# Substitutions in an antibody Fv modelled against a halobacterial DUF835 protein

Target, a DUF835 domain-containing protein from Halobacteria (possibly a single domain of it): MPERPARVDGGRSVDALDAGTQALFYRSGAQVSFDFLPDAAFENLLVVSTTALPSRIERAVDECGADPARVGVVPVTGSTVAYDGPLWVAKRTAPSDLTGVSIRLSEALRHVRPGRGWVVFDNVTTLFMYAQTDRVIRFLETVVEAVRERGGRGVYVALPGALAPESRERLEDIVDVALTE

Starting Fv: VH: DVQLQESGPSLVKPSQTLSLTCSVTGDSVSHRSWSWIRKFPGNRLEYMGFVYFSGGAYYNPSLKSRISITRDTSKNQYYLDLNSVTTEDTATYYCANKQGDYWGQGTLVTVSA VL: DIVLTQSPATLSVTPGNSVSLSCRASQSVGILLHWYQQKSHESPRLLIKYATQLMSGIPSRFSGSGSGTDFTLSINSVETEDFGMYFCQQTKNRHGTFGGGTKLEIK

Structure prediction before any mutation:
């Protein structure tokens, strides 16, 4: 029997991101999963999470067959964070405290290797529930620039059904590419 | 529907500053990022730069010492200033949104002594 | 700098025939490659974004393919309104580089 050809990952638009490229990634659901990432991303991954606590992120990394010890998390949550597993975990910050998130992200970017590291912001749409639109967009512009200057690949996950049209357009302006799952 | 219109001089002398205005209708200038592009004789296009909806600007490195792109949200306009022009700056100048799906009609600017 | 080389410089075609226009980048731009049409005395018109994404209102006879360094714009069954200039643009650099263009003209 002929051997099945290896799947060409060109069908996953995120797989084609070059170093330093920043992508807005539209997903239809709010599930905590990283199956859209190429295997290489898990060698050096920073997750800024508004959706889940670190233990849930660890399980999602395990489900991809990846090593959680190579993954860091910046928890953006109003909830208490207690975690003693293999992920590197920054001090949590409330989603209404965008300045605090910026500080934790700036510190965490030291763990992102220029040219190799990935940053995933797992749901930017959530931030619009906690801060005014203009503040959220300016914050994300700053984050996008910081990850680009670091030479990381940035993926900013959004739920398109929950974004106002003008917010979608402004988000698309600050990134290099907008992709849909 | 979004519409863009360039305005400004059609003739500029060498060493002067070229100043152009783009008037935006059908959308707020604060909702998008806005670009200037020019087309030289011989059909070569050059991306000059853009201004973010937040007011910050990014410029083509080849023009960085001479170019300024700014906006006025109260007039719903954005602007190009290109300093120290030469005859090699003769081109048709276009305003456009950064995504490239809305363009003005273009305005020919001739730089001549 | 990223240089985009378009070929051929001029392409003569009889309406009804199909054509392919080439754009080659001097280094990888991933999928950050876009195609524009510009007819005489008109502004550029965005046809294709991100190598393959056909813009709303553009006829389905236009398609784009490629990634990395080699890109193609295809026009299936050229119509008389299709004649004009075609430019590729990369946006891996924020200042976006254009190719030199391909002129599509009637044979």
């Amino acid at each position: 029997m002929p051997e099945r050809p290896a799947r060409v990952d060109g069908g996953r638009s995120v797989d084609a991101l070059d170093a330093g490229t920043q992508a807005l990634f539209y997903r239809s659901g709010a599930q905590v999963s990283f199956d859209f990432l190429p295997d290489a991303a898990f060698e050096n991954l920073l997750v800024v999470s508004t959706t889940a606590l670190p233990s849930r992120i660890e399980r999602a990394v395990d489900e991809c067959g990846a090593d959680p010890a190579r993954v860091g998390v910046v928890p953006v949550t109003g909830s208490t964070v207690a975690y003693d597993g293999p992920l590197w975990v920054a001090k949590r910050t409330a989603p209404s405290d965008l300045t605090g998130v910026s500080i934790r992200l700036s510190e965490a970017l030291r763990h992102v290797r220029p040219g190799r590291g990935w940053v995933v912001f797992d749901n930017v749409t959530t931030l619009f529930m906690y801060a005014q639109t203009d503040r959220v967009i300016r914050f994300l512009e700053t984050v996008v620039e910081a990850v680009r200057e670091r030479g990381g690949r940035g993926v900013y996950v959004a739920l398109p059904g929950a974004l106002a049209p003008e917010s979608r357009e402004r988000l698309e302006d600050i990134v290099d590419v907008a992709l849909t799952e | 529907d979004v519409q863009l219109q360039e305005s400004g001089p059609s003739l500029v002398k060498p060493s002067q500053t070229l100043s152009l205005t783009c008037s935006v209708t059908g959308d707020s200038v604060s909702h998008r990022s806005w670009s200037w592009i020019r087309k030289f004789p011989g059909n070569r296009l050059e991306y000059m730069g853009f201004v973010y909806f937040s007011g910050g600007a990014y410029y083509n490195p080849s023009l960085k010492s001479r170019i300024s792109i700014t906006r006025d949200t109260s007039k719903n306009q954005y602007y190009l200033d290109l300093n120290s022009v030469t005859t090699e700056d003769t081109a048709t100048y276009y305003c456009a949104n950064k995504q490239g799906d809305y363009w003005g009609q273009g305005t020919l600017v001739t730089v001549s002594a | 700098d990223i240089v985009l080389t378009q070929s051929p410089a001029t392409l003569s075609v009889t309406p009804g025939n199909s054509v392919s226009l080439s754009c080659r980048a001097s280094q990888s731009v991933g999928i950050l490659l876009h195609w524009y049409q510009q007819k005489s005395h008109e502004s550029p018109r965005l046809l294709i974004k991100y190598a393959t994404q056909l813009m709303s209102g553009i006829p389905s006879r236009f398609s784009g393919s490629g990634s990395g360094t080699d890109f193609t714009l295809s026009i299936n069954s050229v119509e008389t309104e299709d004649f004009g200039m075609y430019f590729c643009q990369q946006t891996k650099n924020r200042h976006g580089t254009f190719g030199g263009g391909t002129k599509l003209e009637i044979k």

The site comprised two largely acidic helical stretches, around Glu141 and Asp173, together with the strand at Val177 and the loop at Asp18. The heavy chain lay against the helices, while the light chain met the strand, the loop, Glu145 and Arg148.

Binder residues carry the prefix H: (heavy) or L: (light), target residues have none, and numbering is sequential along each chain. All structures and effects on binding were computed, not measured.

## 1. H:R32W

With H:R32W, predicted binding was much weaker than for the starting design. H:Arg32, in CDR-H1, had formed a salt bridge with Glu169. Tryptophan is bulky and neutral, so loss of the charge pair is a plausible cause, although the variant could not be placed reliably on the target.

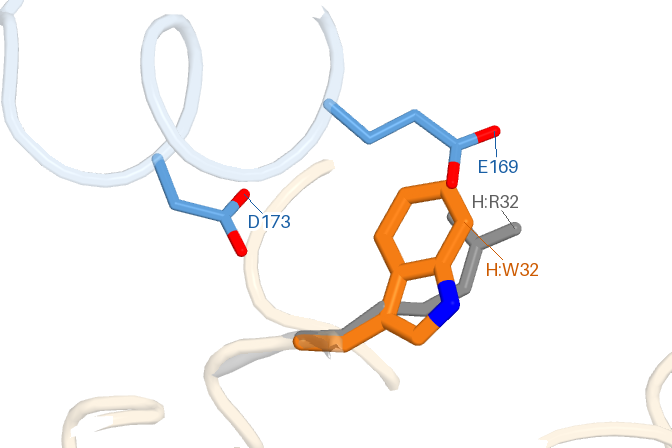
H:R32W overlaid on the starting pose near Glu169 and Asp173, with the old side chain gray, the new one orange and target residues blue. The close-ups each come from a single predicted structure, whose polar contacts are dashed; the text follows the consensus of the predictions, so the two can differ.

## 2. H:H31E/H:S54R/L:R94N

The variant H:H31E/H:S54R/L:R94N came out behind the starting design in the prediction. In CDR-H1, H:Glu31 kept the contact with Glu166 and added a salt bridge to Arg170. In CDR-H2, H:Arg54 replaced a hydrogen bond to Glu141 with a salt bridge, but brought its charge close to Arg138. In CDR-L3, L:Asn94 gave up both the Glu145 salt bridge and the contact with Arg148. H:Lys98 also lost its hydrogen bond to the Asp173 backbone. Together, these costs may have outweighed the new charge pairs.

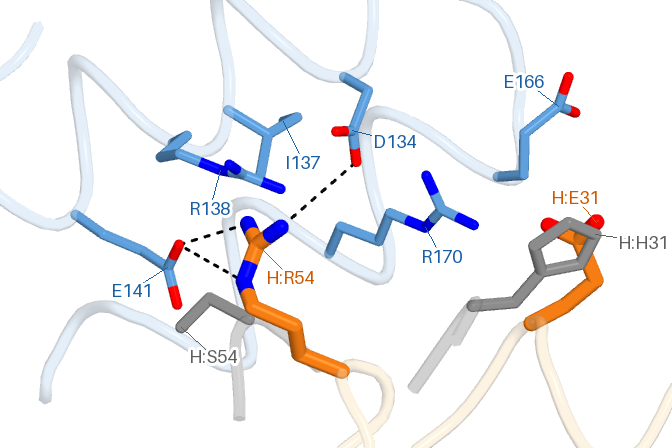
H:S54R and H:H31E with Arg138, Glu141, Glu166 and Arg170.

## 3. L:K92Q

Computed binding was essentially unchanged by L:K92Q, and the starting design remained the running best. This CDR-L3 residue exchanged a salt bridge with Asp18 for a hydrogen bond to Thr21, suggesting that a neutral polar contact could stand in for the charge pair.

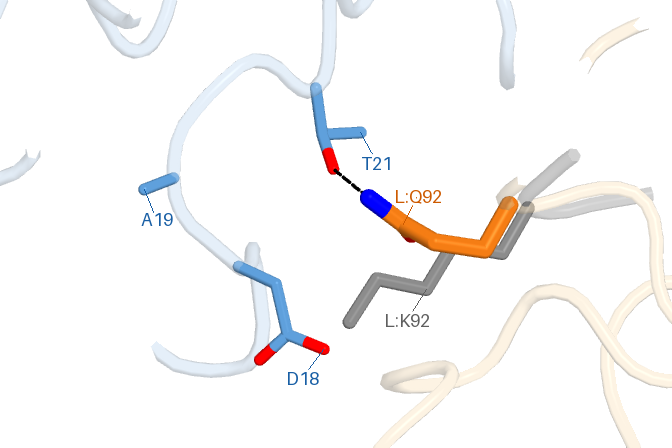
L:K92Q beside Asp18, Ala19 and Thr21.

## 4. H:R32Y/H:K98L/L:L32K

Under H:R32Y/H:K98L/L:L32K, computed binding went down sharply. No dependable arrangement of the complex emerged. Previously, H:Arg32 had paired with Glu169, H:Lys98 in CDR-H3 had hydrogen-bonded to the Asp173 backbone, and L:Leu32 in CDR-L1 had rested against Asp176 and Val177. Removing positive groups from an acidic surface and putting a charge beside valine could each have been costly.

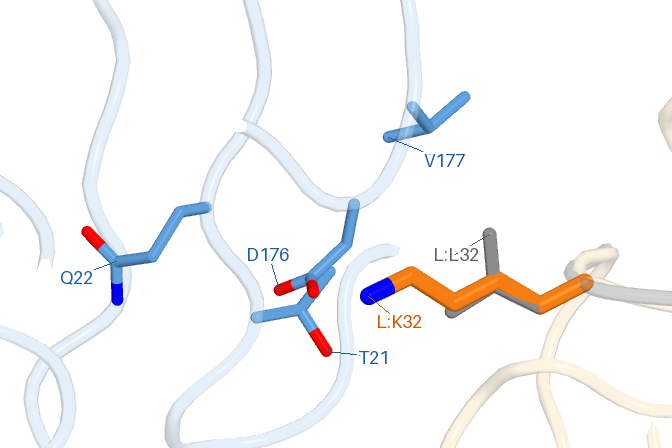
L:L32K overlaid on the starting pose near Asp176 and Val177.

## 5. H:F53Y

Predicted binding was stronger with H:F53Y, which became the running best. In CDR-H2, H:Phe53 had lain against Ile137, Arg170, Asp173 and Ile174. Tyrosine kept Ile137 and Arg170, added Arg138, and hydrogen-bonded to Asp134 and, through its backbone, to Glu141. Nearby, H:Tyr52 gained a hydrogen bond to Glu145 and H:Ser54 a backbone bond to Glu141, although H:Gln99 lost its bond to Asp173. A ring with a polar tip probably suited this patch, where isoleucines sit among charged residues.

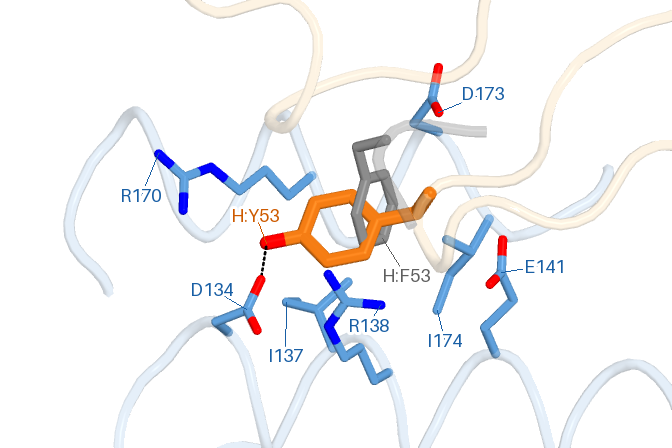
H:F53Y among Asp134, Ile137, Arg138, Glu141 and Arg170.

## 6. H:S33A/H:Y52R/L:M55L

In the prediction, H:S33A/H:Y52R/L:M55L came out far behind the new running best. Its position on the target was uncertain. Alanine removed the CDR-H1 hydroxyl that had bonded to Asp173, and arginine replaced a CDR-H2 ring that had contacted Glu141 and Glu145. L:Met55, in CDR-L2, had made no consistent contact. The effects of the three substitutions could not be separated here.

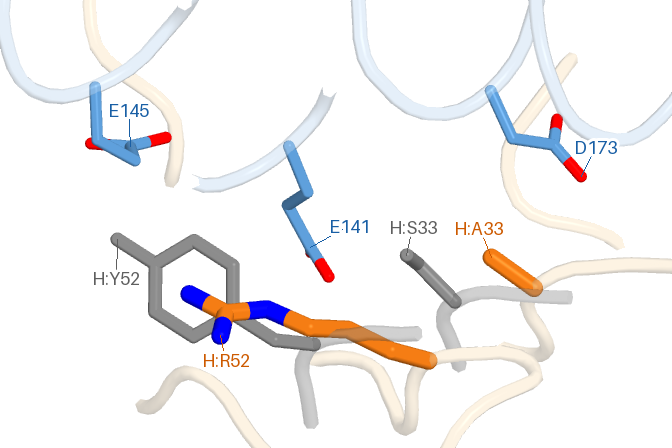
H:Y52R and H:S33A with Glu141, Glu145 and Asp173.

## 7. H:Y52F

H:Y52F made predicted binding weaker. Without the hydroxyl, the ring still lay against Glu141 but neither touched nor hydrogen-bonded to Glu145. The Fv shifted, and H:Tyr53 lost contact with Arg138. In this setting, the hydroxyl appeared to help hold CDR-H2 against the helix.

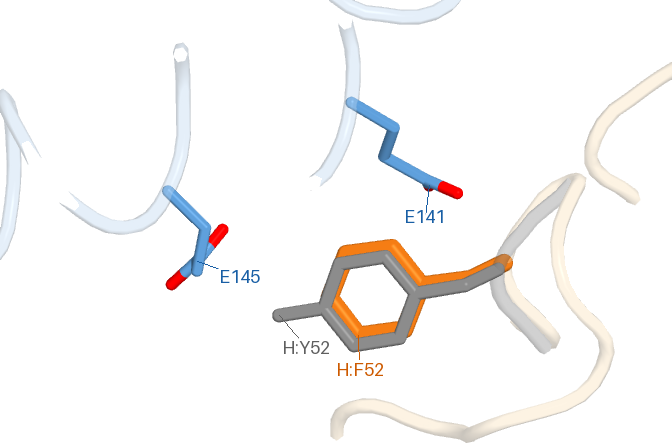
H:Y52F beside Glu141 and Glu145.

## 8. L:G30Q

Computed binding went down steeply with L:G30Q. In CDR-L1, L:Gly30 had made a backbone hydrogen bond to Asp18. Glutamine bonded to the backbones of Ala16 and Asp18 and lay against Leu17 and Asp18. The Fv moved, gaining hydrogen bonds from H:Gln99 and L:Tyr50, but H:Tyr52 lost its packing against Glu145 and H:Tyr53 its bond to Asp134. Making room for a side chain may have unseated CDR-H2, though the contacts alone do not explain so large a drop.

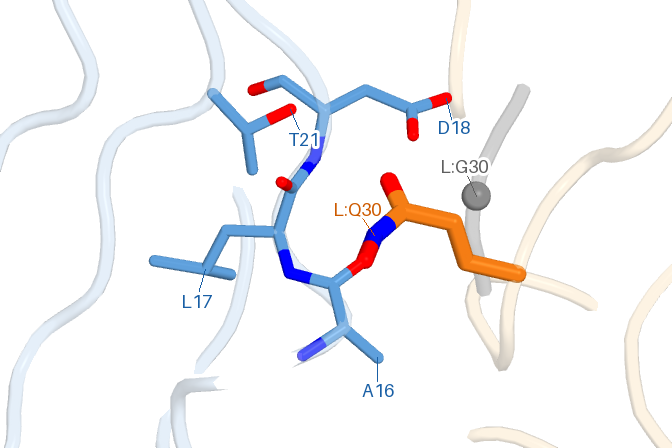
L:G30Q with Ala16, Leu17, Asp18 and Thr21.

## 9. H:Y102F/L:I31Y/L:R94P

For H:Y102F/L:I31Y/L:R94P, predicted binding was far weaker. The complex could not be modelled with confidence. H:Tyr102, in CDR-H3, had lacked a lasting contact, and L:Ile31, in CDR-L1, had only grazed Val177. Proline at L:94 removed the charge that paired with Glu145 and may have distorted CDR-L3, while the larger ring at L:31 could have caused crowding.

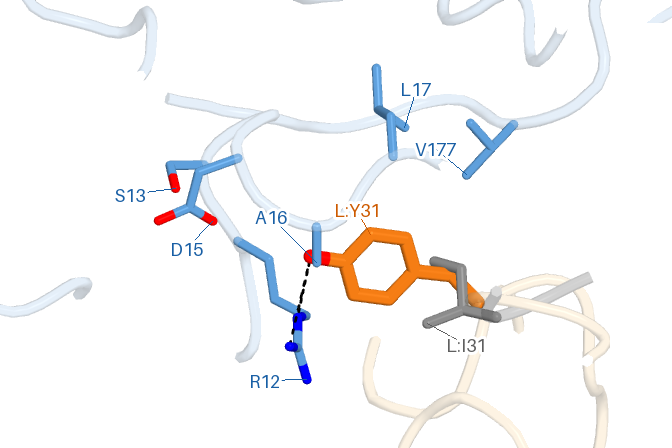
L:I31Y near Arg12, Ala16, Leu17 and Val177.

## 10. H:G55A/L:I31V/L:S56V

The combination H:G55A/L:I31V/L:S56V came out behind in the prediction. H:55, in CDR-H2, had no stable contact before or after, L:Val31 lost the marginal contact with Val177, and L:Val56, in CDR-L2, just brushed Glu3. Elsewhere, H:Tyr53 gained contact with Ile174 but lost its hydrogen bonds to Asp134 and Glu141, and H:Tyr52 no longer packed against Glu145. The effect was therefore probably indirect.

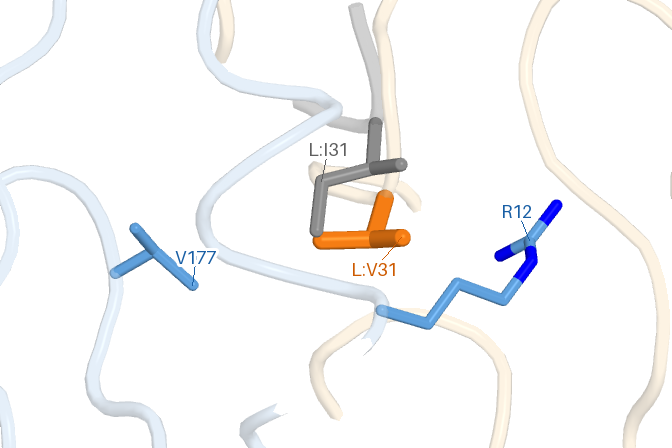
L:I31V with Arg12 and Val177.

## 11. H:Y52R

On its own, H:Y52R left computed binding about level, and it was not carried forward. Arginine formed a salt bridge with Glu141 in place of the tyrosine's contacts with Glu141 and Glu145, while H:Tyr53 and H:Ser54 lost their backbone bonds to Glu141. Gain and loss apparently balanced. The drop in variant 6 thus probably involved H:S33A or L:M55L, possibly in combination with this substitution.

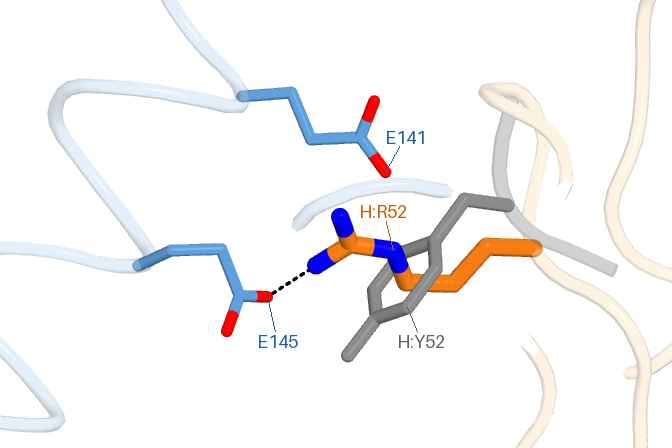
H:Y52R beside Glu141 and Glu145.

## 12. H:Y53H/L:L32F/L:T52H

Predicted binding became much weaker with H:Y53H/L:L32F/L:T52H. No trustworthy pose was obtained. The smaller histidine may have failed to span the helices from Asp134 to Arg170 as H:Tyr53 had, and phenylalanine may have fitted Asp176 and Val177 less well than L:Leu32. L:Thr52, in CDR-L2, had made no regular contact.

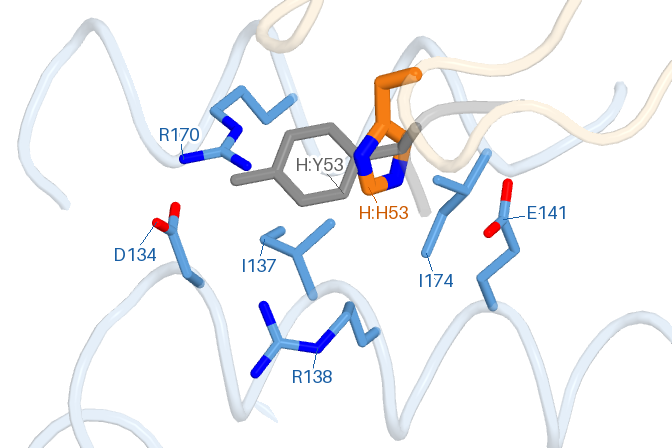
H:Y53H among Asp134, Ile137, Arg138, Glu141 and Arg170.

## 13. H:R32E

The charge reversal H:R32E came out far behind in the prediction. Its binding geometry was unresolved, but glutamate would be expected to repel Glu169, the former salt-bridge partner. Together with variants 1 and 4, this suggested a need for arginine's positive charge, and perhaps its shape, that neither aromatic nor acidic residues could meet.

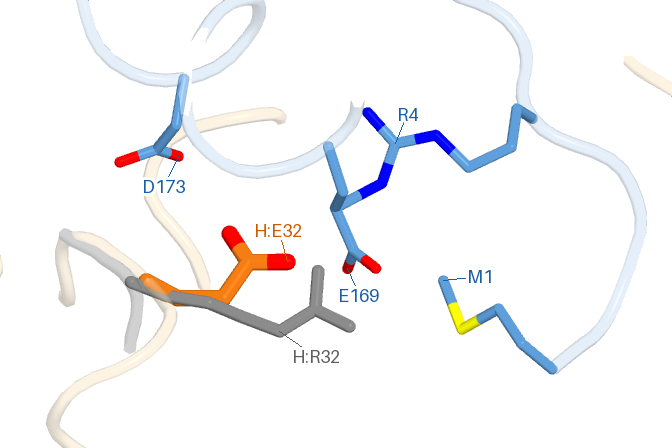
H:R32E overlaid on the running best's pose near Glu169 and Asp173.

## 14. L:S28L/L:L32M/L:S56G

With L:S28L/L:L32M/L:S56G, computed binding went down greatly. The Fv found no well-defined placement. In the running best, L:Ser28 in CDR-L1 had only skimmed Asp18, L:Ser56 had no persistent contact, and L:Leu32 had lain against Asp176 and Val177. Losing the branched leucine may have mattered, but as in variants 4 and 12, other substitutions accompanied it.

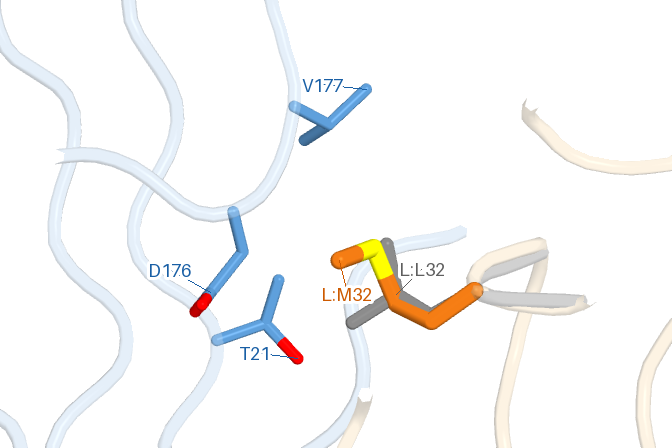
L:L32M overlaid on the running best's pose near Thr21, Asp176 and Val177.

## 15. H:S33Y/H:Y52F/H:Q99R

For H:S33Y/H:Y52F/H:Q99R, predicted binding was much stronger, and the variant became the running best. H:Ser33 had bonded only to Asp173. Tyrosine kept the backbone bond, added a hydrogen bond to Glu141, and lay against Glu141, Asp173 and Ile174, linking both helices. In CDR-H3, where H:Gln99 had made only glancing contact, arginine formed a salt bridge with Glu172 and packed along Glu169 and Asp173.

H:Phe52 lost the hydrogen bond to Glu145 but still touched it and Glu141. The Fv shifted, and H:Tyr53 traded its Asp134 and Arg138 contacts for packing against Glu141 and a bond to the Arg170 backbone. The backbone of H:His31 also bonded to Arg170. Because H:Y52F alone had been unfavorable, the gain probably depended on H:S33Y, H:Q99R or both, though neither was tested alone.

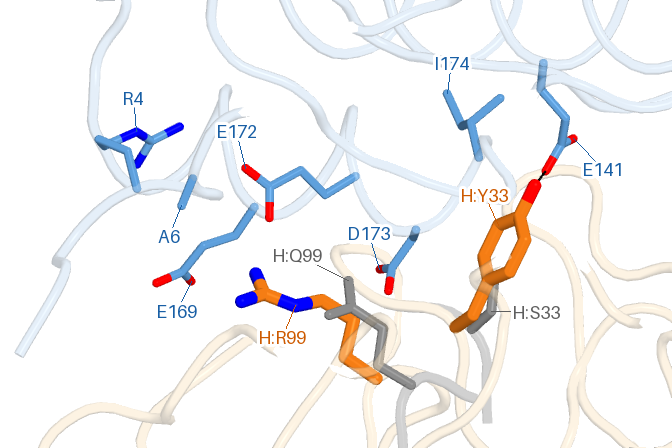
H:S33Y and H:Q99R with Glu141, Glu169, Glu172, Asp173 and Ile174.

## Overall best design and target preferences

Variant 15, carrying H:S33Y/H:Y52F/H:F53Y/H:Q99R relative to the start, was the overall best. It came out far ahead of the starting Fv in the prediction, with a confidently modelled interface.

Final Fv: VH: DVQLQESGPSLVKPSQTLSLTCSVTGDSVSHRYWSWIRKFPGNRLEYMGFVFYSGGAYYNPSLKSRISITRDTSKNQYYLDLNSVTTEDTATYYCANKRGDYWGQGTLVTVSA VL: DIVLTQSPATLSVTPGNSVSLSCRASQSVGILLHWYQQKSHESPRLLIKYATQLMSGIPSRFSGSGSGTDFTLSINSVETEDFGMYFCQQTKNRHGTFGGGTKLEIK

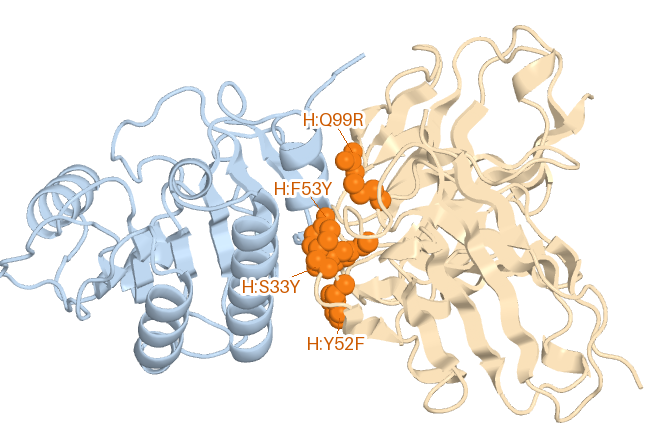
The whole final complex, with the target pale blue, the binder pale orange and side chains that differ from the start as orange spheres.

The predictions favored positive side chains facing the acidic helix at Glu169 and Glu172. H:Arg32 had the most direct support, while H:Arg99 arrived as part of a combination and H:Lys98 held the backbones of Asp173 and Val175. They also favored polar-tipped aromatic rings bridging the two helices, namely tyrosine at H:53 and probably at H:33. The preference at H:52 depended on context: tyrosine and arginine performed alike, and phenylalanine came out ahead only alongside other substitutions.

On the light chain, the favored design retained L:Leu32 and L:Tyr50 against Val177, and L:Arg94 paired with Glu145, while L:92 tolerated lysine or glutamine. The predictions argued against aromatic or acidic residues at H:32, glutamine in place of L:Gly30, and changes that loosened CDR-H2 from Glu141 and Glu145 without a compensating gain.